Q: What surface does this antibody Fv cover on its target, an antitoxin VbhA domain-containing protein from Cyanobacteriota?

Target: MSGKDVRESSQNANSQDAAELEKLKARVDRAIVDARLSREERDDIMRRIYADGRVSVEECEVLRLLQNKIWEGEIQID

Starting Fv: VH: EVQLVESGGGLVQPGGSLRLSCAASGFTFSDYYMVWVRQAPGKGLEWVAFITPSGGRTYYADTMKGRFTISRDNSKNTLYLQMNSLRAEDTAVYYCTRSTSDTFTFDVWGQGTLVTVSS VL: DIQMTQSPSSLSASVGDRVTITCSASSSVFFVYWYQQKPGKSPKPWIYRTSNLESGVPSRFSGSGSGTDFTLTISSLQPEDFATYYCQHIFDFPFTFGQGTKVEIK

The two are predicted to dock like this:
């Protein structure tokens, strides 16, 4: 990963950041199970991830997984 | 050295057919997504078609659907584009390029092969 | 379909000038990718995932943006930088490129 789009957590990391990451993972997990992600859900994911102007290493990896599933045809954007 | 080399371009009449090939070397071809992108003379880049590493999924730009078929032979390290029912607006340089799930960048491009569709 | 619109379509600038190219997506994308193309040559990957320079790309180049609005900036234009620059999204099919921005030396 390039370091320019990564924010490292400090020791005793912000519990709100961890909660937002878990919400992102849950949305992606649901999309994988359903094999679908709506355009509205995509837009909401983007708003939440970029709300503070940065994408963490962990968020980037979740987005990479989602992107791979879309390219493999395992998730459809509708 | 990682290389992609397109071939099979040429002059063809409207309604005709051509098959383009892209020979890959210097990397494990079966690990990569493969893509055709074209560029009409003096114009921008236009995505044409996409195929997964296994060949199990293919996707096309709307204007090519039903006329073009992307395929690959992983045992020969070769990507193909079958172009049927060619039209004047299909005149372009056709590039093959590759991508992976690491960055999703189209990171290596061939030199392109020119297809001219003219009476 | 997501359309990518670049501005300007072309520009002329002097060596040493700061150059900014914009790319607007018709709906949100995760990332934008930039390619450089010189006349008679194939496109080269230039910037990946919005802001990451490809290997060998000079540090005078930078990329930024999010959502629908993205930029490529050259902090001090050099003679070897004249080329056409394309932005692209690859989030969903169809993949689309911007129409390109041709950068010329005065």
């Amino acid at each position: 990963m390039s370091g320019k789009d990564v924010r490292e957590s400090s020791q005793n990391a912000n519990s709100q950041d961890a909660a937002e990451l878990e919400k992102l993972k849950a949305r992606v997990d649901r999309a994988i199970v359903d094999a679908r992600l709506s355009r509205e859900e995509r837009d909401d994911i983007m708003r939440r991830i970029y709300a503070d102007g940065r994408v963490s290493v962990e968020e980037c990896e979740v987005l990479r997984l989602l992107q791979n599933k879309i390219w493999e045809g395992e998730i459809q954007i509708d | 050295e990682v290389q992609l080399v397109e071939s099979g371009g040429g002059l063809v009449q409207p309604g005709g057919s051509l098959r383009l090939s892209c020979a890959a070397s210097g990397f494990t071809f079966s690990d990569y997504y493969m893509v055709w992108v074209r560029q009409a003379p003096g114009k921008g880049l236009e995505w044409v078609a996409f195929i997964t590493p296994s060949g199990g999924r293919t996707y096309y730009a709307d204007t090519m659907k039903g006329r073009f078929t992307i395929s690959r032979d992983n045992s020969k390290n070769t990507l193909y584009l079958q172009m049927n029912s060619l039209r004047a607006e299909d005149t372009a340089v056709y590039y093959c390029t590759r991508s992976t799930s690491d960055t999703f960048t189209f990171d290596v491009w061939g030199q392109g092969t020119l297809v001219t569709v003219s009476s | 379909d997501i359309q990518m619109t670049q501005s300007p379509s072309s520009l002329s600038a002097s060596v040493g000038d700061r150059v900014t190219i914009t790319c607007s997506a018709s709906s949100s994308v995760f990332f934008v990718y930039w390619y450089q193309q010189k006349p008679g040559k194939s496109p080269k990957p230039w910037i990946y995932r919005t802001s990451n320079l490809e290997s060998g790309v000079p540090s005078r180049f930078s990329g930024s943006g999010s959502g629908t609005d993205f930029t490529l900036t050259i902090s001090s234009l050099q003679p070897e930088d004249f080329a056409t620059y394309y932005c692209q999204h690859i989030f969903d099919f169809p993949f689309t490129f911007g129409q390109g921005t041709k950068v010329e030396i005065k």

A: A mostly helical face. The target's Trp71 meets both VH and VL, while its Met46, Leu63, Leu66 and Ile70 lie under VL Phe30 and Phe91. Numbering is sequential along each chain, and residues without a VH or VL label belong to the target. All structures and outcomes here are computed, with nothing measured experimentally.

Q: VH Tyr33 hydrogen-bonds to Asn68 and Glu72 and rests against Trp71. Would mutating tyrosine 33 to asparagine give a stronger or weaker binder?

A: Much weaker, by prediction. No reliable binding pose emerges, but asparagine is probably too short to replace the ring and its hydroxyl.

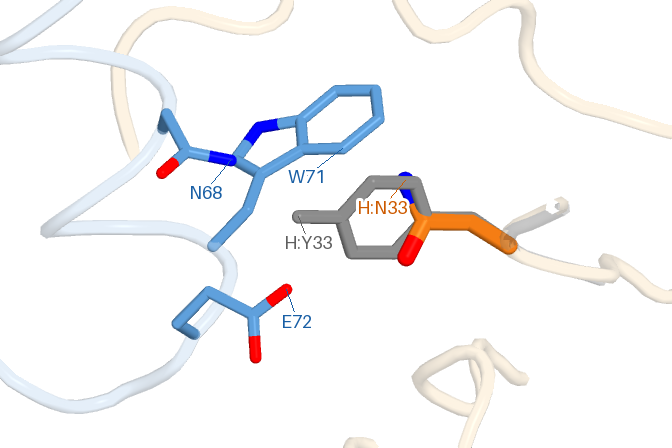
VH tyrosine 33 (gray) to asparagine (orange), overlaid on the earlier pose, with target Asn68, Trp71 and Glu72 in blue. These views use one predicted model apiece and draw its polar contacts as dashes; the description keeps to bonds found in a majority of the models.

Q: VL Asp92 touches Ile77. Does aspartate 92 to proline strengthen binding?

A: No, predicted binding gets far weaker. The mutant cannot be placed with confidence; proline may distort the loop.

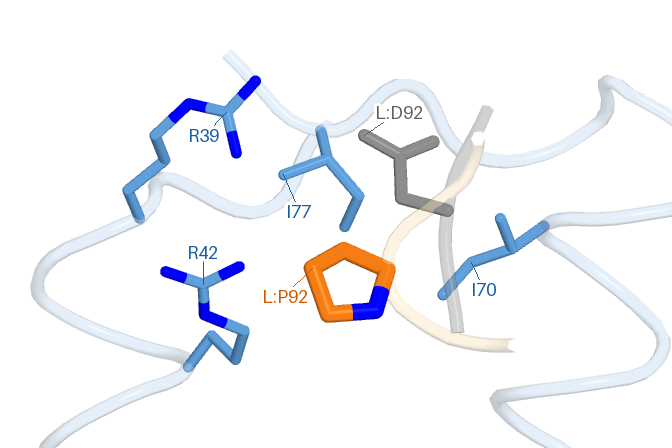
VL aspartate 92 to proline, overlaid on the earlier pose near target Arg42, Ile70 and Ile77.

Q: VH Phe50 lies against Trp71. In what direction, if any, would phenylalanine 50 to valine move binding?

A: Downward, in the model. The pose is uncertain, though valine plausibly cannot reach the tryptophan.

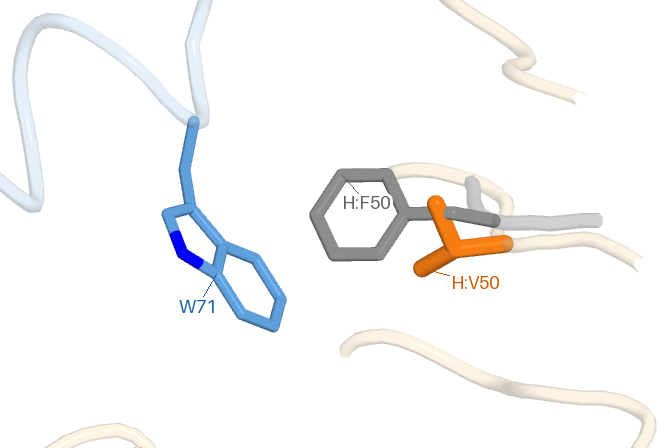
VH phenylalanine 50 to valine, beside target Trp71.

Q: What happens at that same contact if we take VH phenylalanine 50 to arginine?

A: Computed binding gets much weaker, again without a dependable pose. With both a small hydrophobe and a long cation losing, the aromatic ring seems to matter.

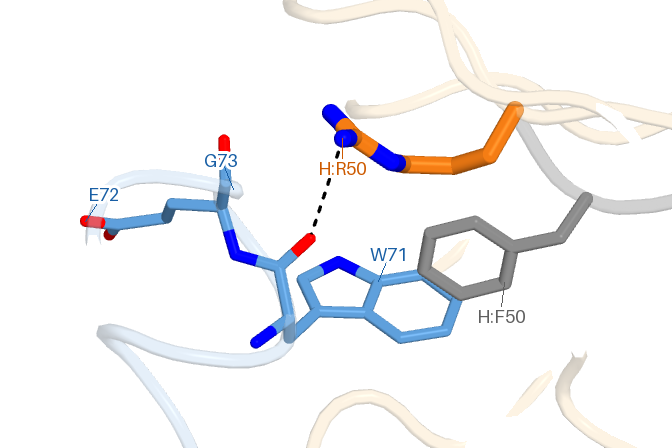
VH phenylalanine 50 to arginine, near target Trp71, Glu72 and Gly73.

Q: VH Phe104 contacts Arg64, Gln67, Asn68 and Trp71, and VL Ser51 grazes Asp5. Is a mutant with VH phenylalanine 104 to valine and VL serine 51 to glutamate stronger or weaker?

A: Far weaker, the prediction says. With no trustworthy pose and two mutations, this mutant cannot show which is responsible.

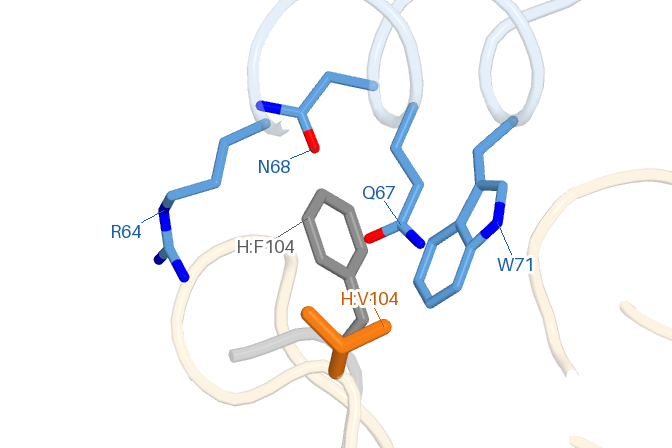
VH phenylalanine 104 to valine, with target Arg64, Gln67, Asn68 and Trp71.

Q: VL Phe95 presses on Trp71. Does phenylalanine 95 to isoleucine strengthen binding?

A: Yes, predicted binding strengthens, and this mutant replaces the start as the incumbent, the design that further mutations build on. Isoleucine only brushes Trp71, so contacts don't explain the gain; perhaps it eases crowding.

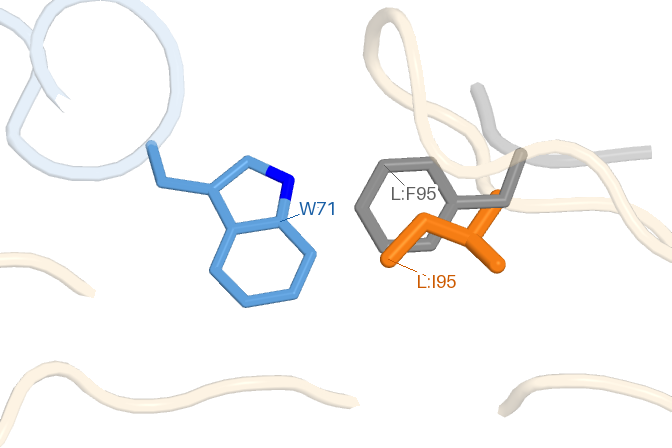
VL phenylalanine 95 to isoleucine, beside target Trp71.

Q: VL Arg49 just reaches Cys60. Which way, if any, would arginine 49 to glutamate move binding?

A: It stays about level in the model, so the incumbent keeps arginine. Glutamate forms a salt bridge with Arg64, whose benefit may be offset by the cost of shedding water.

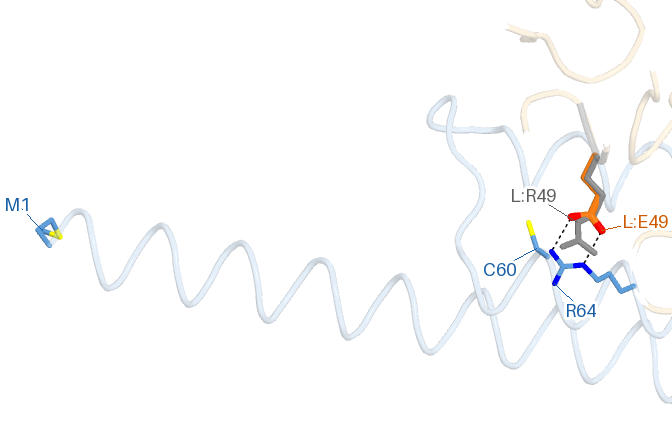
VL arginine 49 to glutamate, near target Cys60 and Arg64.

Q: VL Ile95 has that light contact with Trp71. What happens with isoleucine 95 to proline?

A: Predicted binding falls sharply, and no clear pose remains. The position accepts something smaller than phenylalanine, so proline's backbone constraint is a likely cause.

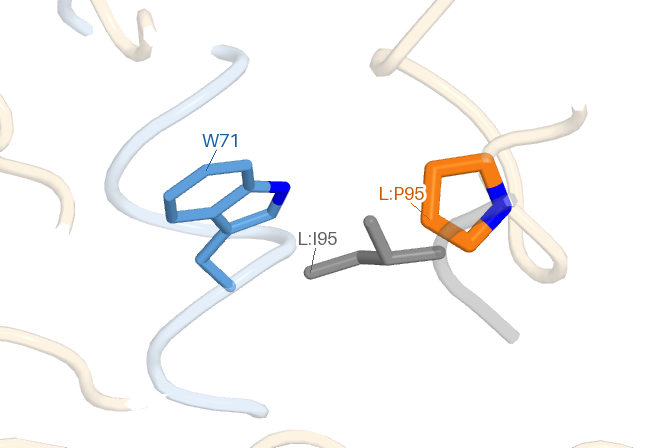
VL isoleucine 95 to proline, beside target Trp71.

Q: VL Asp92 still sits against Ile77. Would aspartate 92 to glycine make a stronger or weaker binder?

A: Weaker, as computed. Glycine only skims Gln67, Ile70 and Ile77, and VL Phe91 loses its backbone hydrogen bond to Gln67. Aspartate may support a loop shape that glycine loosens and proline distorts.

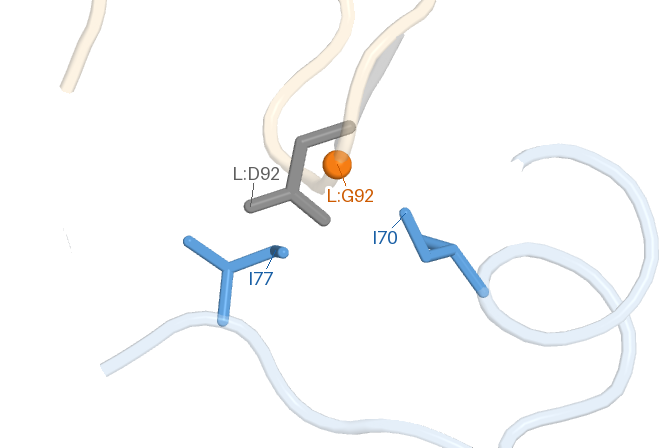
VL aspartate 92 to glycine, with target Ile70 and Ile77.

Q: VH Ser101 touches Asn68, and its backbone hydrogen-bonds to Arg64. Does serine 101 to leucine strengthen binding?

A: No, modelled binding weakens. The backbone bond survives, but the Asn68 contact goes. Despite contacts gained elsewhere in VH, leucine seems a poor match for this polar spot.

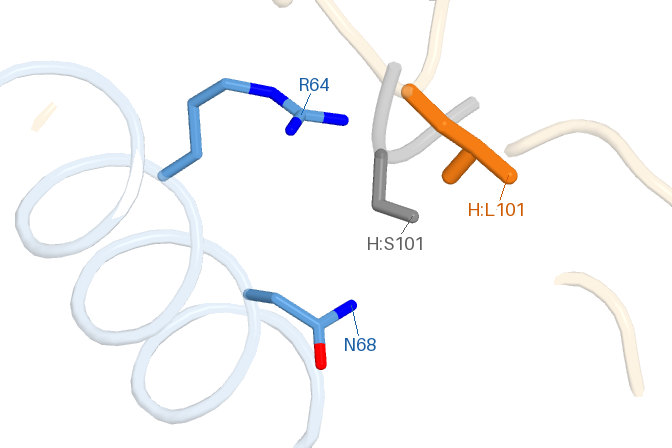
VH serine 101 to leucine, near target Arg64 and Asn68.

Q: VL Ile90 meets Gln67 and Trp71 through packing and backbone hydrogen bonds. In what direction would isoleucine 90 to asparagine move binding?

A: Upward, by prediction, making this the new incumbent. Asparagine keeps the backbone bonds and Trp71 packing and adds a side-chain hydrogen bond to Gln67, a pairing of amides that may explain the gain. Other contacts shift too: VH Tyr59 bonds to the Ile70 backbone and VL His89 to Arg42, while VL Phe91 loses its bond to Gln67.

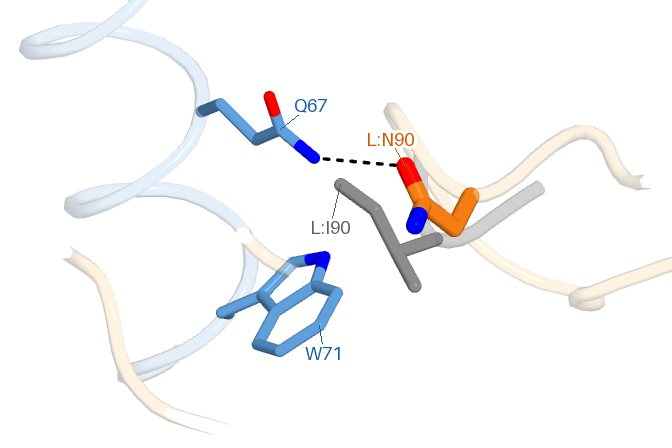
VL isoleucine 90 to asparagine, with target Gln67 and Trp71.

Q: VH Phe104 now rests on Gln67, Asn68 and Trp71. What happens with phenylalanine 104 to valine alone?

A: Binding is expected to get much weaker. Valine touches Gln67 and Trp71 but not Asn68, and the side-chain bond from VL Asn90 to Gln67 disappears, along with VL bonds to Arg42. New polar contacts from VH apparently cannot compensate.

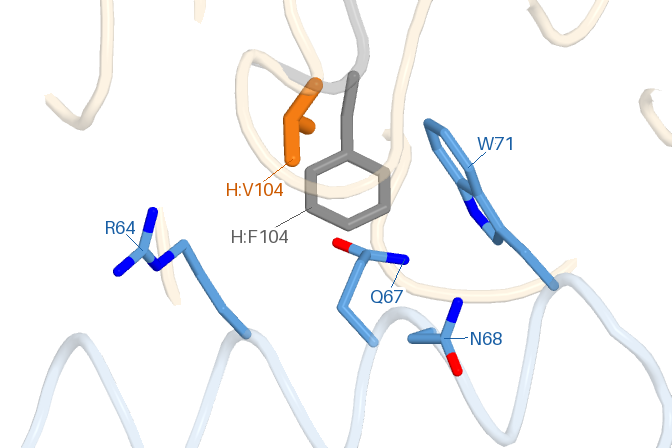
VH phenylalanine 104 to valine, among target Arg64, Gln67, Asn68 and Trp71.

Q: VH Phe104 keeps its contacts, then, and VL Phe31 grazes Tyr50 and Cys60. Would VH phenylalanine 104 to glutamate with VL phenylalanine 31 to glutamate be stronger or weaker?

A: Stronger, in the prediction, and both mutations join the incumbent. VH Glu104 lies against Trp71, VL Glu31 forms a salt bridge with Arg64, and VL Ser28 and Val29 gain contacts with Tyr50. Charge pairing may help, but neither mutation appears alone, so neither gets the credit. A ring is evidently not essential at VH 104 in this combination.

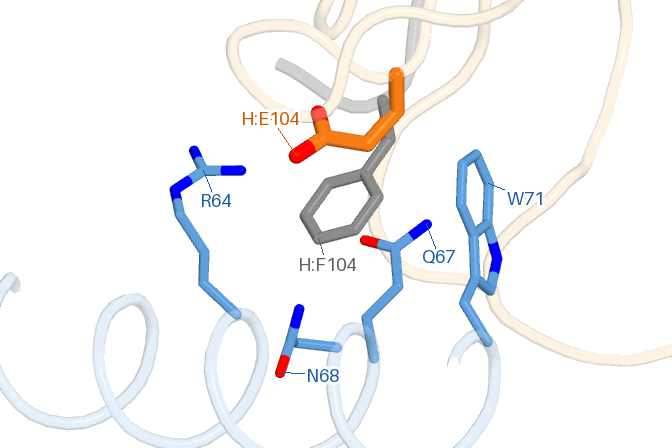
VH phenylalanine 104 to glutamate, with target Arg64, Gln67, Asn68 and Trp71.

Q: VL Phe30 nestles against Cys60, Leu63 and Arg64, its backbone bonded to Tyr50. Does phenylalanine 30 to glutamate strengthen binding?

A: No, computed binding is far weaker, with no convincing pose. A charge probably suits this largely hydrophobic patch badly, even with Arg64 nearby.

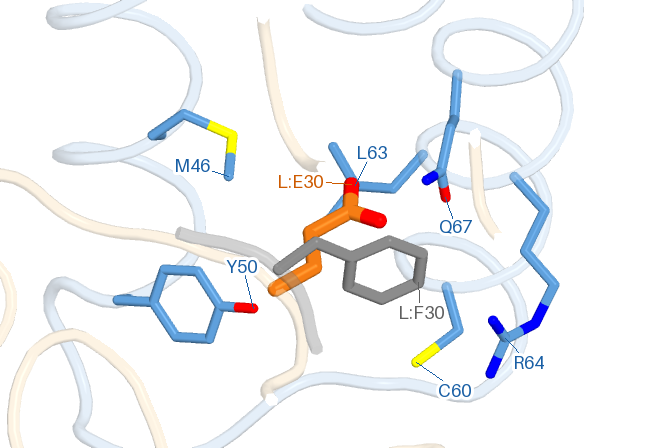
VL phenylalanine 30 to glutamate, overlaid on the earlier pose near target Tyr50, Cys60, Leu63 and Arg64.

Q: VL Ser27 makes faint contact with Arg42 and Asp43. Which way, if any, would serine 27 to valine move binding?

A: Predicted binding roughly stays put, and serine remains. Valine leans on Asp43, but a nonpolar group presumably gains little from a charged neighbour.

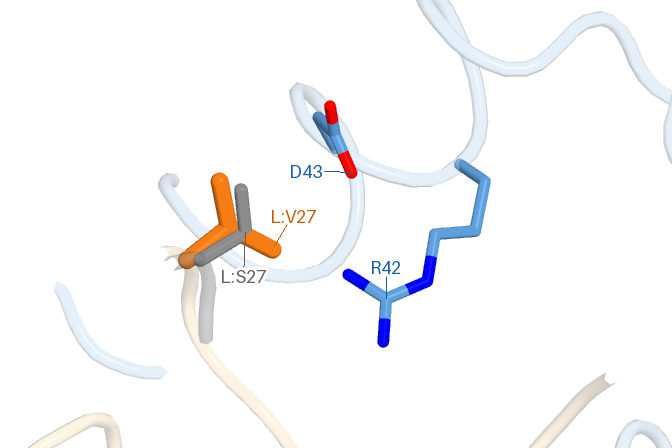
VL serine 27 to valine, beside target Arg42 and Asp43.

Q: Which design comes out best?

A: The one combining VL phenylalanine 95 to isoleucine, VL isoleucine 90 to asparagine, VL phenylalanine 31 to glutamate and VH phenylalanine 104 to glutamate. It is predicted to bind far better than the start, with a confidently modelled interface.

Its sequence: VH: EVQLVESGGGLVQPGGSLRLSCAASGFTFSDYYMVWVRQAPGKGLEWVAFITPSGGRTYYADTMKGRFTISRDNSKNTLYLQMNSLRAEDTAVYYCTRSTSDTETFDVWGQGTLVTVSS VL: DIQMTQSPSSLSASVGDRVTITCSASSSVFEVYWYQQKPGKSPKPWIYRTSNLESGVPSRFSGSGSGTDFTLTISSLQPEDFATYYCQHNFDFPITFGQGTKVEIK

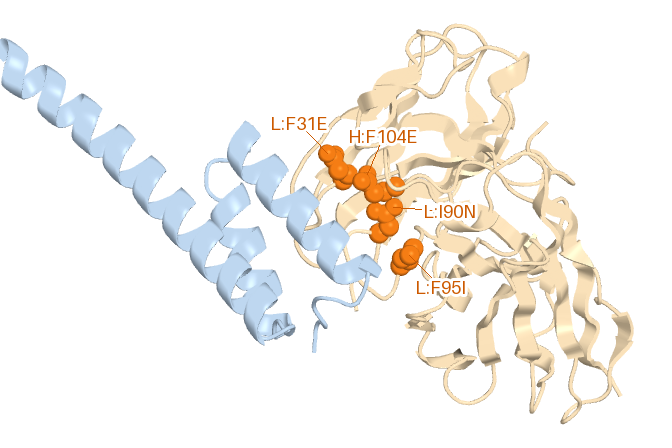
The final complex, with the target pale blue, the binder pale orange and the mutated side chains as orange spheres.

Q: What does this target want from a binder?

A: Around Trp71, the predictions favor aromatic rings at VH 33 and VH 50, with the smaller isoleucine at VL 95. They favor phenylalanine at VL 30 over Leu63, beside VL Phe91, which covers much of the hydrophobic face but is never varied here.

Among polar residues, they favor VL Asn90 for Gln67, VL Asp92, which ends up paired with Arg42, and glutamates together at VL 31 and VH 104. A salt bridge to Arg64 is no guarantee, as VL 49 shows.

They disfavor proline at VL 92 or VL 95, glycine at VL 92, leucine at VH 101, valine at VH 104 and a negative charge at VL 30.